The target is MlaB, a lipid asymmetry maintenance protein from Enterobacteriaceae.

Target sequence: MSASLRWARQGETLNLEGVLEEQTLRPLWDARAEVSRDLRYIALQGLERVDTAGLALLVHLVALASSSGQSVTISGVSPSLQTLARLYNLPSGAFPTDGL

Starting nanobody, numbered sequentially along the chain: QVQLQESGGGLVQPGSSLRLSCAASGFISDLIVLHWVRQAPGKGPEWVSIINWDGGYTNYATSVKGRFSISRDNPSKTLYLQMNSLRPEDSAVYYCARETRSSGSSGPLDLDDYYRGQGTQVTVSS

Structure prediction before any mutation:
């Protein structure tokens, strides 16, 4: 069984697909400065699984984009990912899921 | 892969303090949630403390709350456990452990879900 992470920027949106976990995330982590440039939206509808390292990476991407004054919205967050985020008492600014 | 190495254990008297260290290596050591877990002879493992990737969230088992303090220094990739007012019942092998929880896990942490180092022995006796 192999797990993989895929992503693509389409304009100001980053789409993630597959598995965002310790064993899959290194290419995205290495690309984080480029991926976060002019980022407004992170779309997670295609994610199958996320571990705590993956969650930490998403928080980091939001922080990188926000450091340049941009507002980021995360969409497509599964109920189980919301539960994982709540375990760590993340403030809404760190994991901004209210993008309606 | 994250690799973990504990150190700083020893034999101490009741009421003493001791600081444990855990060296974390690997490309993502700054992204992981870390725990201290301990195991006394003849007992199952016992969760002690948690710290998230940046130190913004910490928590403790009730048996150590107020006496133990968890911290981390991400530039040096080191996790710490400051143990004060040590008691004989604190004697155990102490492990640092990375959390392996995924978005599908909603119950209490199962101690078998941790990836741990080799451990460091703490013995508190007169």

Every structure and binding effect here comes from computation rather than experiment.

## Mutant 1: I28D and S103W

In the starting nanobody, our first template, I28 grazes target L25, while S103 hydrogen-bonds to target V50 and touches S80. Are I28D and S103W bad news for predicted binding?

Prediction: No, it's roughly neutral news, and the template stays.

The nanobody shifts, leaving D28 without steady contact and W103 against target L84. The mutations' separate effects are unknown.

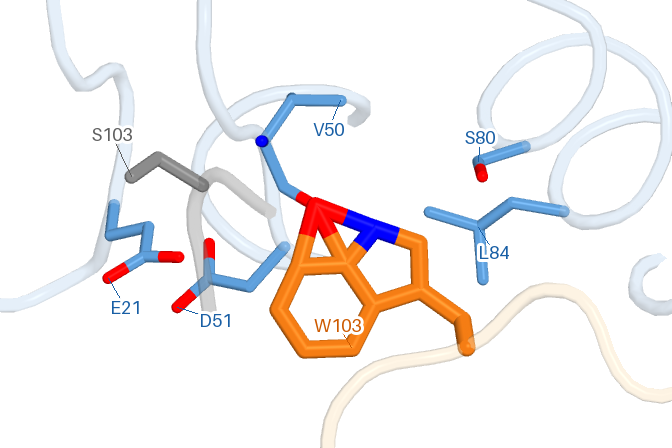
S103W near target E21, V50, D51, S80 and L84, template overlaid on the new pose (old side chain gray, new orange, target residues blue). Throughout, dashed lines are the polar contacts of just the one model drawn; the text counts only contacts that most of the models share.

## Mutant 2: F27Y

F27, in the CDR1 loop, only brushes target E22 and R26. Would F27Y be expected to mature affinity?

Prediction: No, affinity stays about flat, so F27 remains.

Y27 finds no steady partner, suggesting its added hydroxyl offers little.

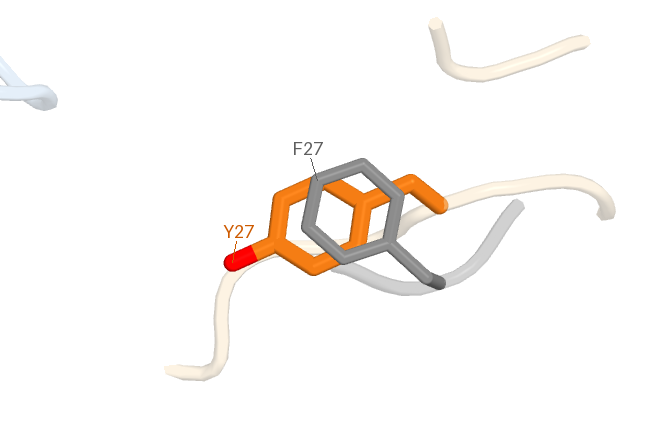
F27Y, template overlaid on the new pose, with no target residue close enough to draw.

## Mutant 3: F27R

Does F27R, which puts a positive charge at that same lightly engaged position, sacrifice predicted binding strength?

Prediction: Yes, strength drops.

No reliable pose emerges. Since tyrosine is tolerated, an aromatic ring may help shape CDR1.

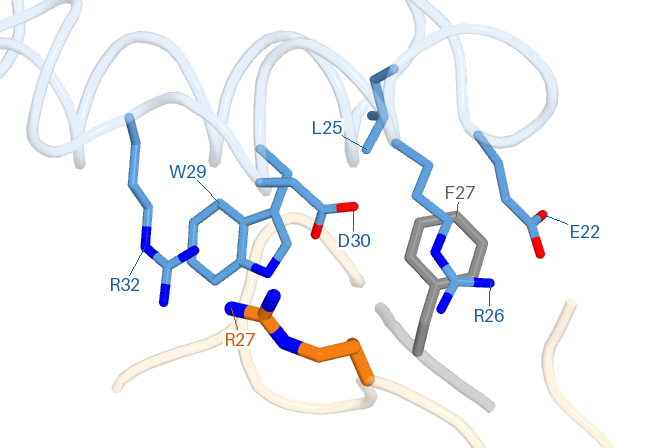
F27R overlaid on the template's pose, near target E22, L25, R26, W29, D30 and R32.

## Mutant 4: L31S

CDR1's L31 nestles among target L25, W29, A53, A56 and L57. Does L31S retain, exceed or fall short of the template's modelled binding?

Prediction: It falls short.

The mutant's placement is uncertain, but small, polar serine is probably a poor match for this hydrophobic patch.

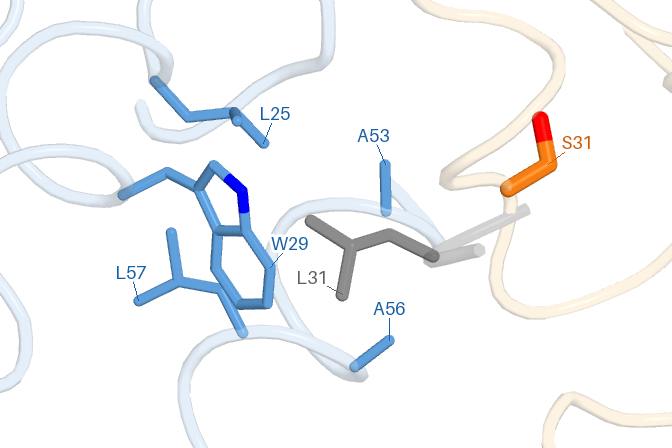
L31S overlaid on the template's pose, among target L25, W29, A53, A56 and L57.

## Mutant 5: W53Y

W53, in CDR2, lies against target L55, A56, Y88 and L90. Would dropping W53Y mean missing a better predicted binder?

Prediction: No, binding declines.

There is no dependable structure to inspect. Tyrosine may cover this nonpolar surface less fully than tryptophan's two rings.

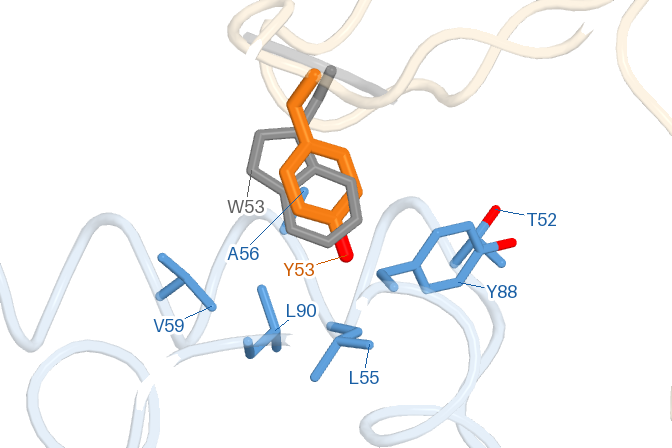
W53Y overlaid on the template's pose, near target T52, L55, A56, V59, Y88 and L90.

## Mutant 6: S103A

CDR3's S103 touches target S80 and hydrogen-bonds to the backbone of target V50 through both backbone and side chain. Is S103A expected to hold on as well?

Prediction: Yes, and far better. This becomes the template.

A103 keeps the backbone bond and fits against target V50, S80 and L84. This largely nonpolar spot seems to prefer a methyl group to a hydroxyl, which must shed water to bind.

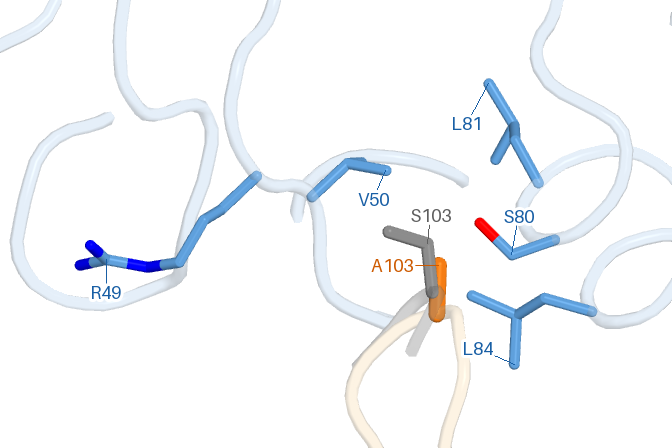
S103A beside target R49, V50, S80, L81 and L84.

## Mutant 7: V33I and A103Q

CDR1's V33 meets target T52 and Y88, while A103 sits against target V50, S80 and L84. Do V33I and A103Q spell bad news for modelled binding?

Prediction: Yes, binding suffers badly.

No convincing pose is found. Both side chains grow, so crowding is plausible, but neither can be singled out.

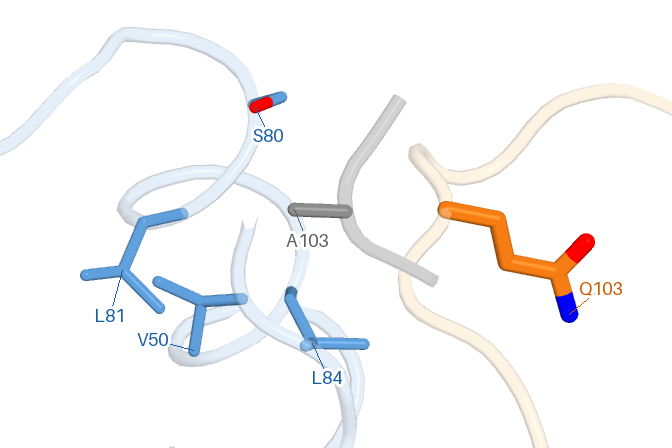
A103Q beside target V50, S80, L81 and L84.

## Mutant 8: W53Y

In the current template, W53 touches target T52 and V59 as well as L55, A56, Y88 and L90. Would W53Y now mature predicted affinity?

Prediction: No, it erodes affinity sharply.

The pose changes, with Y53 contacting target W29, A53 and A56 and hydrogen-bonding to the backbones of A53 and L57. Those bonds apparently cannot replace tryptophan's broad packing.

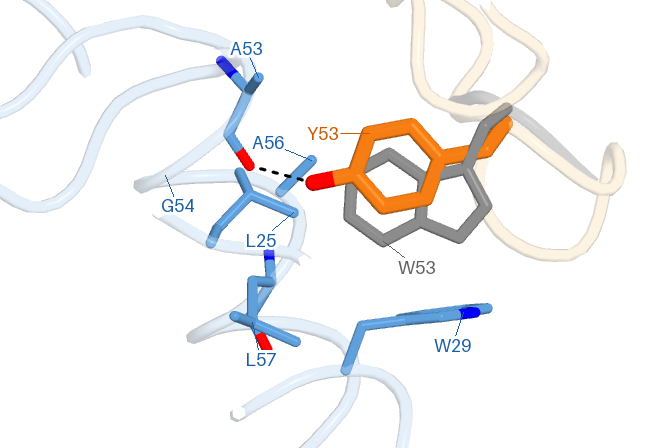
W53Y, template overlaid on the new pose, near target L25, W29, A53, G54, A56 and L57.

## Mutant 9: T100I

CDR3's T100 has no steady contact with MlaB. Does T100I sacrifice computed binding strength?

Prediction: Yes, a great deal.

I100 finds no partner either, but the nanobody moves and its L31 loses target A53 and A56. The effect is probably indirect, perhaps through loop shape.

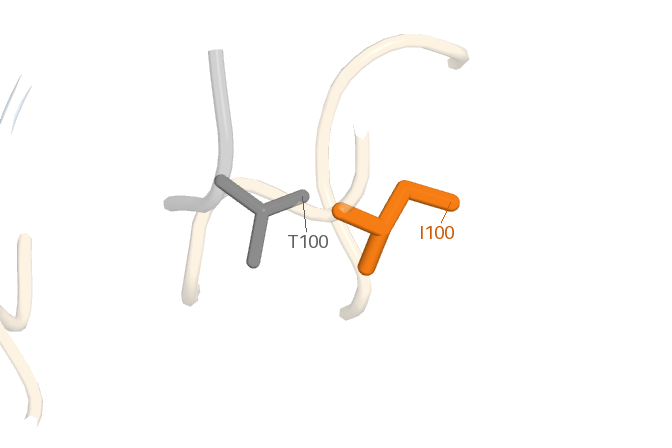
T100I, with no target residue close enough to draw.

## Mutant 10: I32Y

CDR1's I32 also lacks a steady partner on MlaB. Does I32Y match, beat or trail the template's predicted binding?

Prediction: It trails far behind.

Y32 hydrogen-bonds to target E22 and touches A53, but the pose shifts and nanobody E99 loses its hydrogen bond to target Y88. Accommodating the ring may disturb the wider interface.

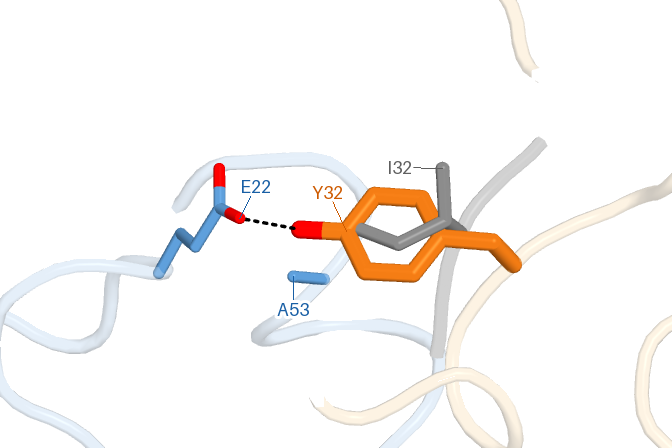
I32Y beside target E22 and A53.

## Mutant 11: S29F and S105Y

Neither S29 in CDR1 nor S105 in CDR3 steadily touches MlaB. With S29F and S105Y, is the nanobody expected to hold on as well?

Prediction: Yes, and even better. Both join S103A in the template.

Neither new residue makes steady contact. Elsewhere, nanobody I32 and T100 engage target E22 and nanobody L31 reaches target H60, while other contacts lapse. The loops may settle differently, though neither mutation can claim the credit alone.

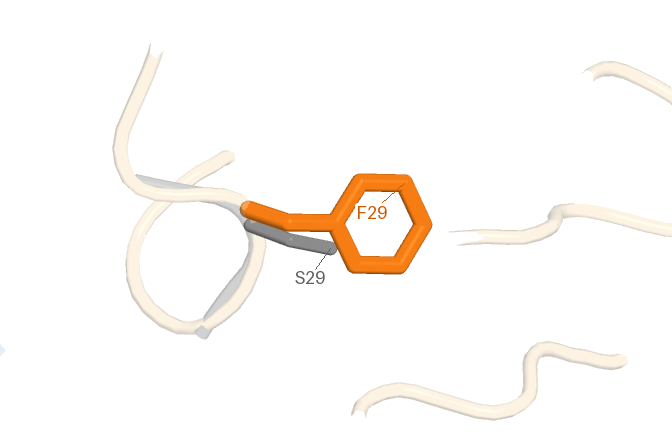
S29F, with no target residue close enough to draw.

## Mutant 12: F27W and T100K

Nanobody F27 skims target E22 and R26, while T100 now hydrogen-bonds to target E22 and touches D51. Are F27W and T100K bad news for predicted binding?

Prediction: Yes, binding suffers.

W27 hydrogen-bonds to target E22, but K100 finds no steady partner despite the acids nearby, and nanobody R101 loses a backbone bond to target T52. Either mutation could be responsible.

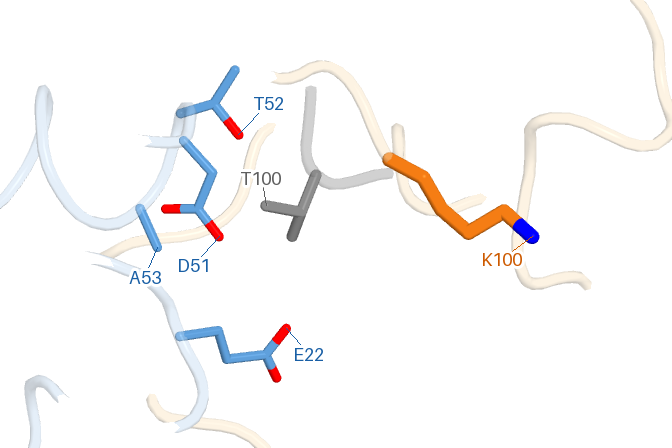
T100K near target E22, D51, T52 and A53.

## Mutant 13: I32Y

Nanobody I32 now rests against target E22. Would I32Y count as maturing modelled affinity in this setting?

Prediction: No, affinity falls steeply.

Y32 again hydrogen-bonds to target E22 in a shifted pose, while nanobody E99 and T100 lose hydrogen bonds. Tyrosine looks too bulky for either template.

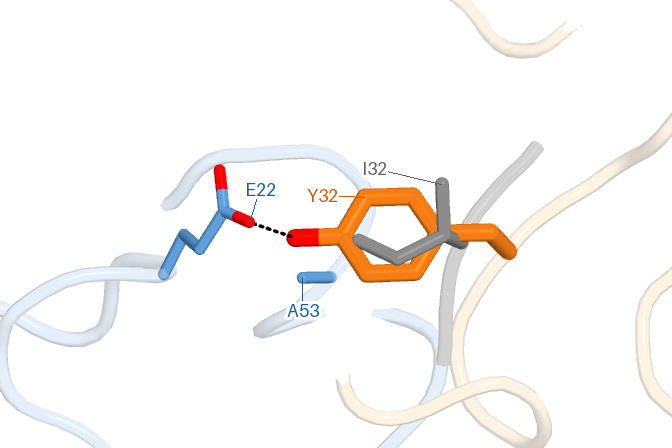
I32Y with target E22 and A53.

## Mutant 14: I28W

CDR1's I28 leans on target R26 and W29. Does I28W sacrifice predicted strength?

Prediction: Yes, the loss is large.

The mutant cannot be placed reliably. Tryptophan may be too big to fit against this target helix.

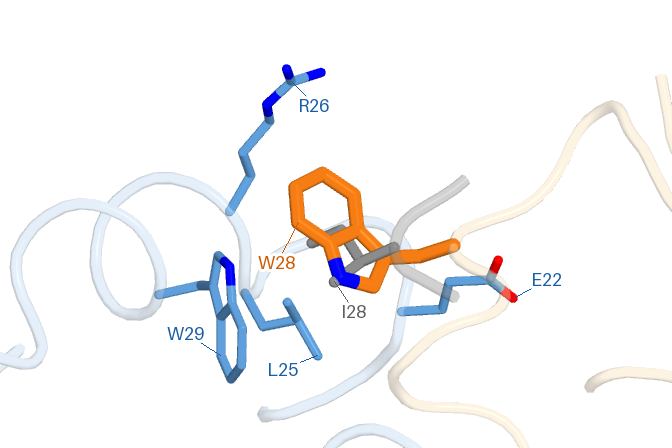
I28W near target E22, L25, R26 and W29.

## Mutant 15: T100I

Here, nanobody T100 hydrogen-bonds to target E22 and contacts D51. Does T100I retain, exceed or fall short of this template's computed binding?

Prediction: It exceeds it, and T100I is carried forward.

I100 only grazes target E22, and nanobody L31 loses target H60, so the contacts don't explain the gain. The same mutation fares far worse without S29F and S105Y, showing how much its effect depends on the surrounding sequence.

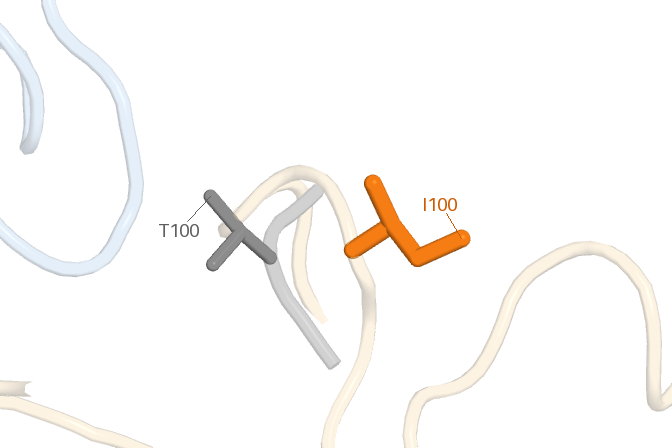
T100I, previous template overlaid on the new pose, with no target residue close enough to draw.

## Mutant 16: I28F

Nanobody I28 still sits against target R26 and W29. Would skipping I28F mean missing a better predicted binder?

Prediction: No, binding declines sharply.

F28 keeps both partners and adds target L25, so the contacts offer no explanation. Together with I28W, this suggests aromatic rings fit poorly here.

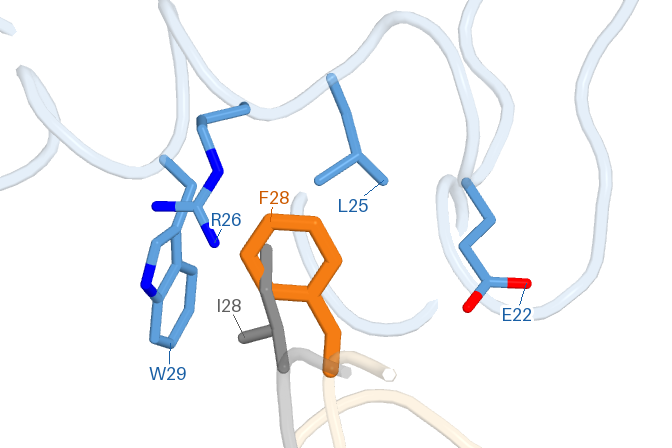
I28F near target E22, L25, R26 and W29.

## Mutant 17: R98S

CDR3's R98 forms a salt bridge with target E22. Is R98S expected to hold on as well?

Prediction: No, it holds on far less well.

Short, neutral S98 makes no steady contact. Losing the charge pair is the likely cause.

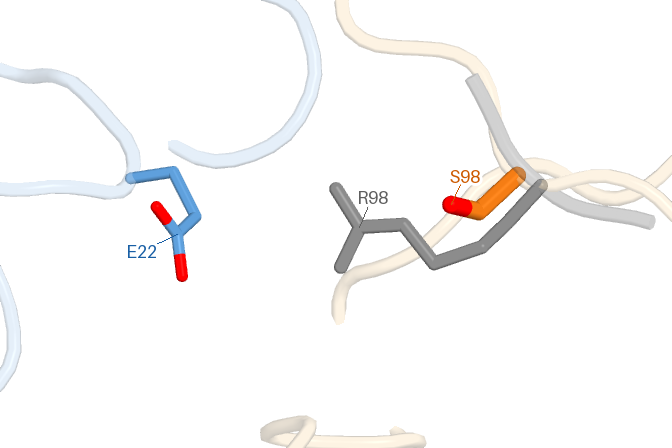
R98S with target E22.

## Mutant 18: S102H

CDR3's S102 hydrogen-bonds to target E22 and, through its backbone, to target T52. Is S102H predicted to keep the same grip?

Prediction: Yes, about the same, so the template stays.

H102 instead hydrogen-bonds to target E21 and touches D51, apparently an even trade.

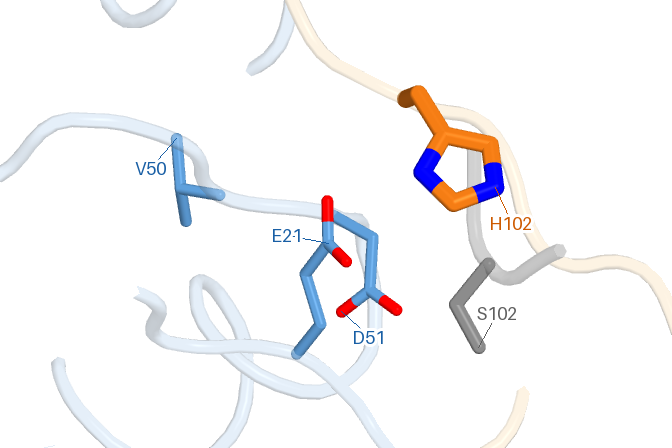
S102H, template overlaid on the new pose, near target E21, V50 and D51.

## Mutant 19: L31I

Nanobody L31 contacts target L25, W29, A53, A56 and L57. Is L31I bad news for modelled binding?

Prediction: No, it's about neutral, and L31 stays.

I31 keeps all those partners except target L57. Unlike serine, isoleucine preserves the nonpolar bulk this patch seems to need.

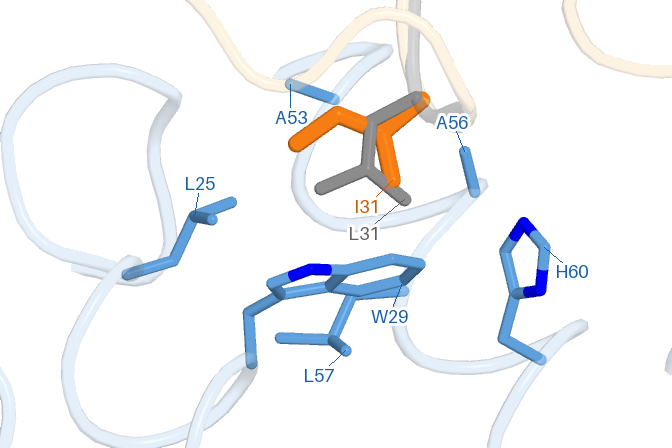
L31I among target L25, W29, A53, A56, L57 and H60.

## What MlaB wants from a binder

The best design in this series carries S29F, T100I, S103A and S105Y, and is predicted to bind far better than the start, with a confidently modelled interface.

Final sequence: QVQLQESGGGLVQPGSSLRLSCAASGFIFDLIVLHWVRQAPGKGPEWVSIINWDGGYTNYATSVKGRFSISRDNPSKTLYLQMNSLRPEDSAVYYCAREIRSAGYSGPLDLDDYYRGQGTQVTVSS

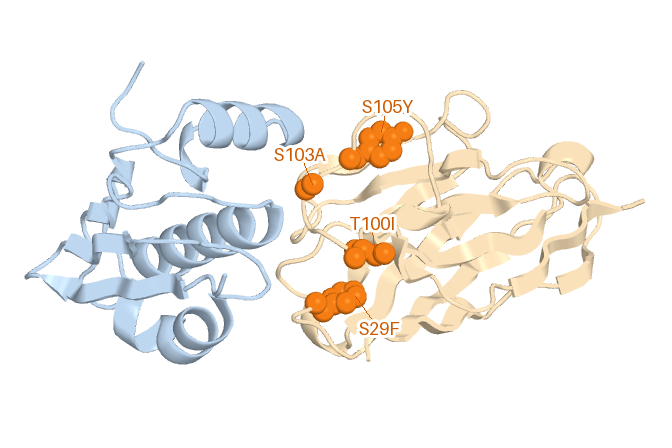
The final complex, with MlaB pale blue, the nanobody pale orange and side chains that differ from the start as orange spheres.

The predictions favor well-fitted hydrophobic side chains against MlaB's helices. On the nanobody, that means isoleucine at 28, leucine or isoleucine at 31, and tryptophan at 53, which joins V33, N52 and Y57 around target Y88.

In CDR3, they favor arginine at 98 to pair with target E22, and a small alanine at 103, the largest gain seen. Position 102 accepts serine or histidine, each hydrogen-bonding to a target glutamate. Isoleucine at 100 is favored only with nanobody F29 and Y105 in place.

They disfavor arginine at nanobody position 27, large aromatics at 28, serine at 31 or 98, and tyrosine at 32 or 53. An extra contact is no guarantee of better predicted binding, especially when it comes at the expense of the existing fit.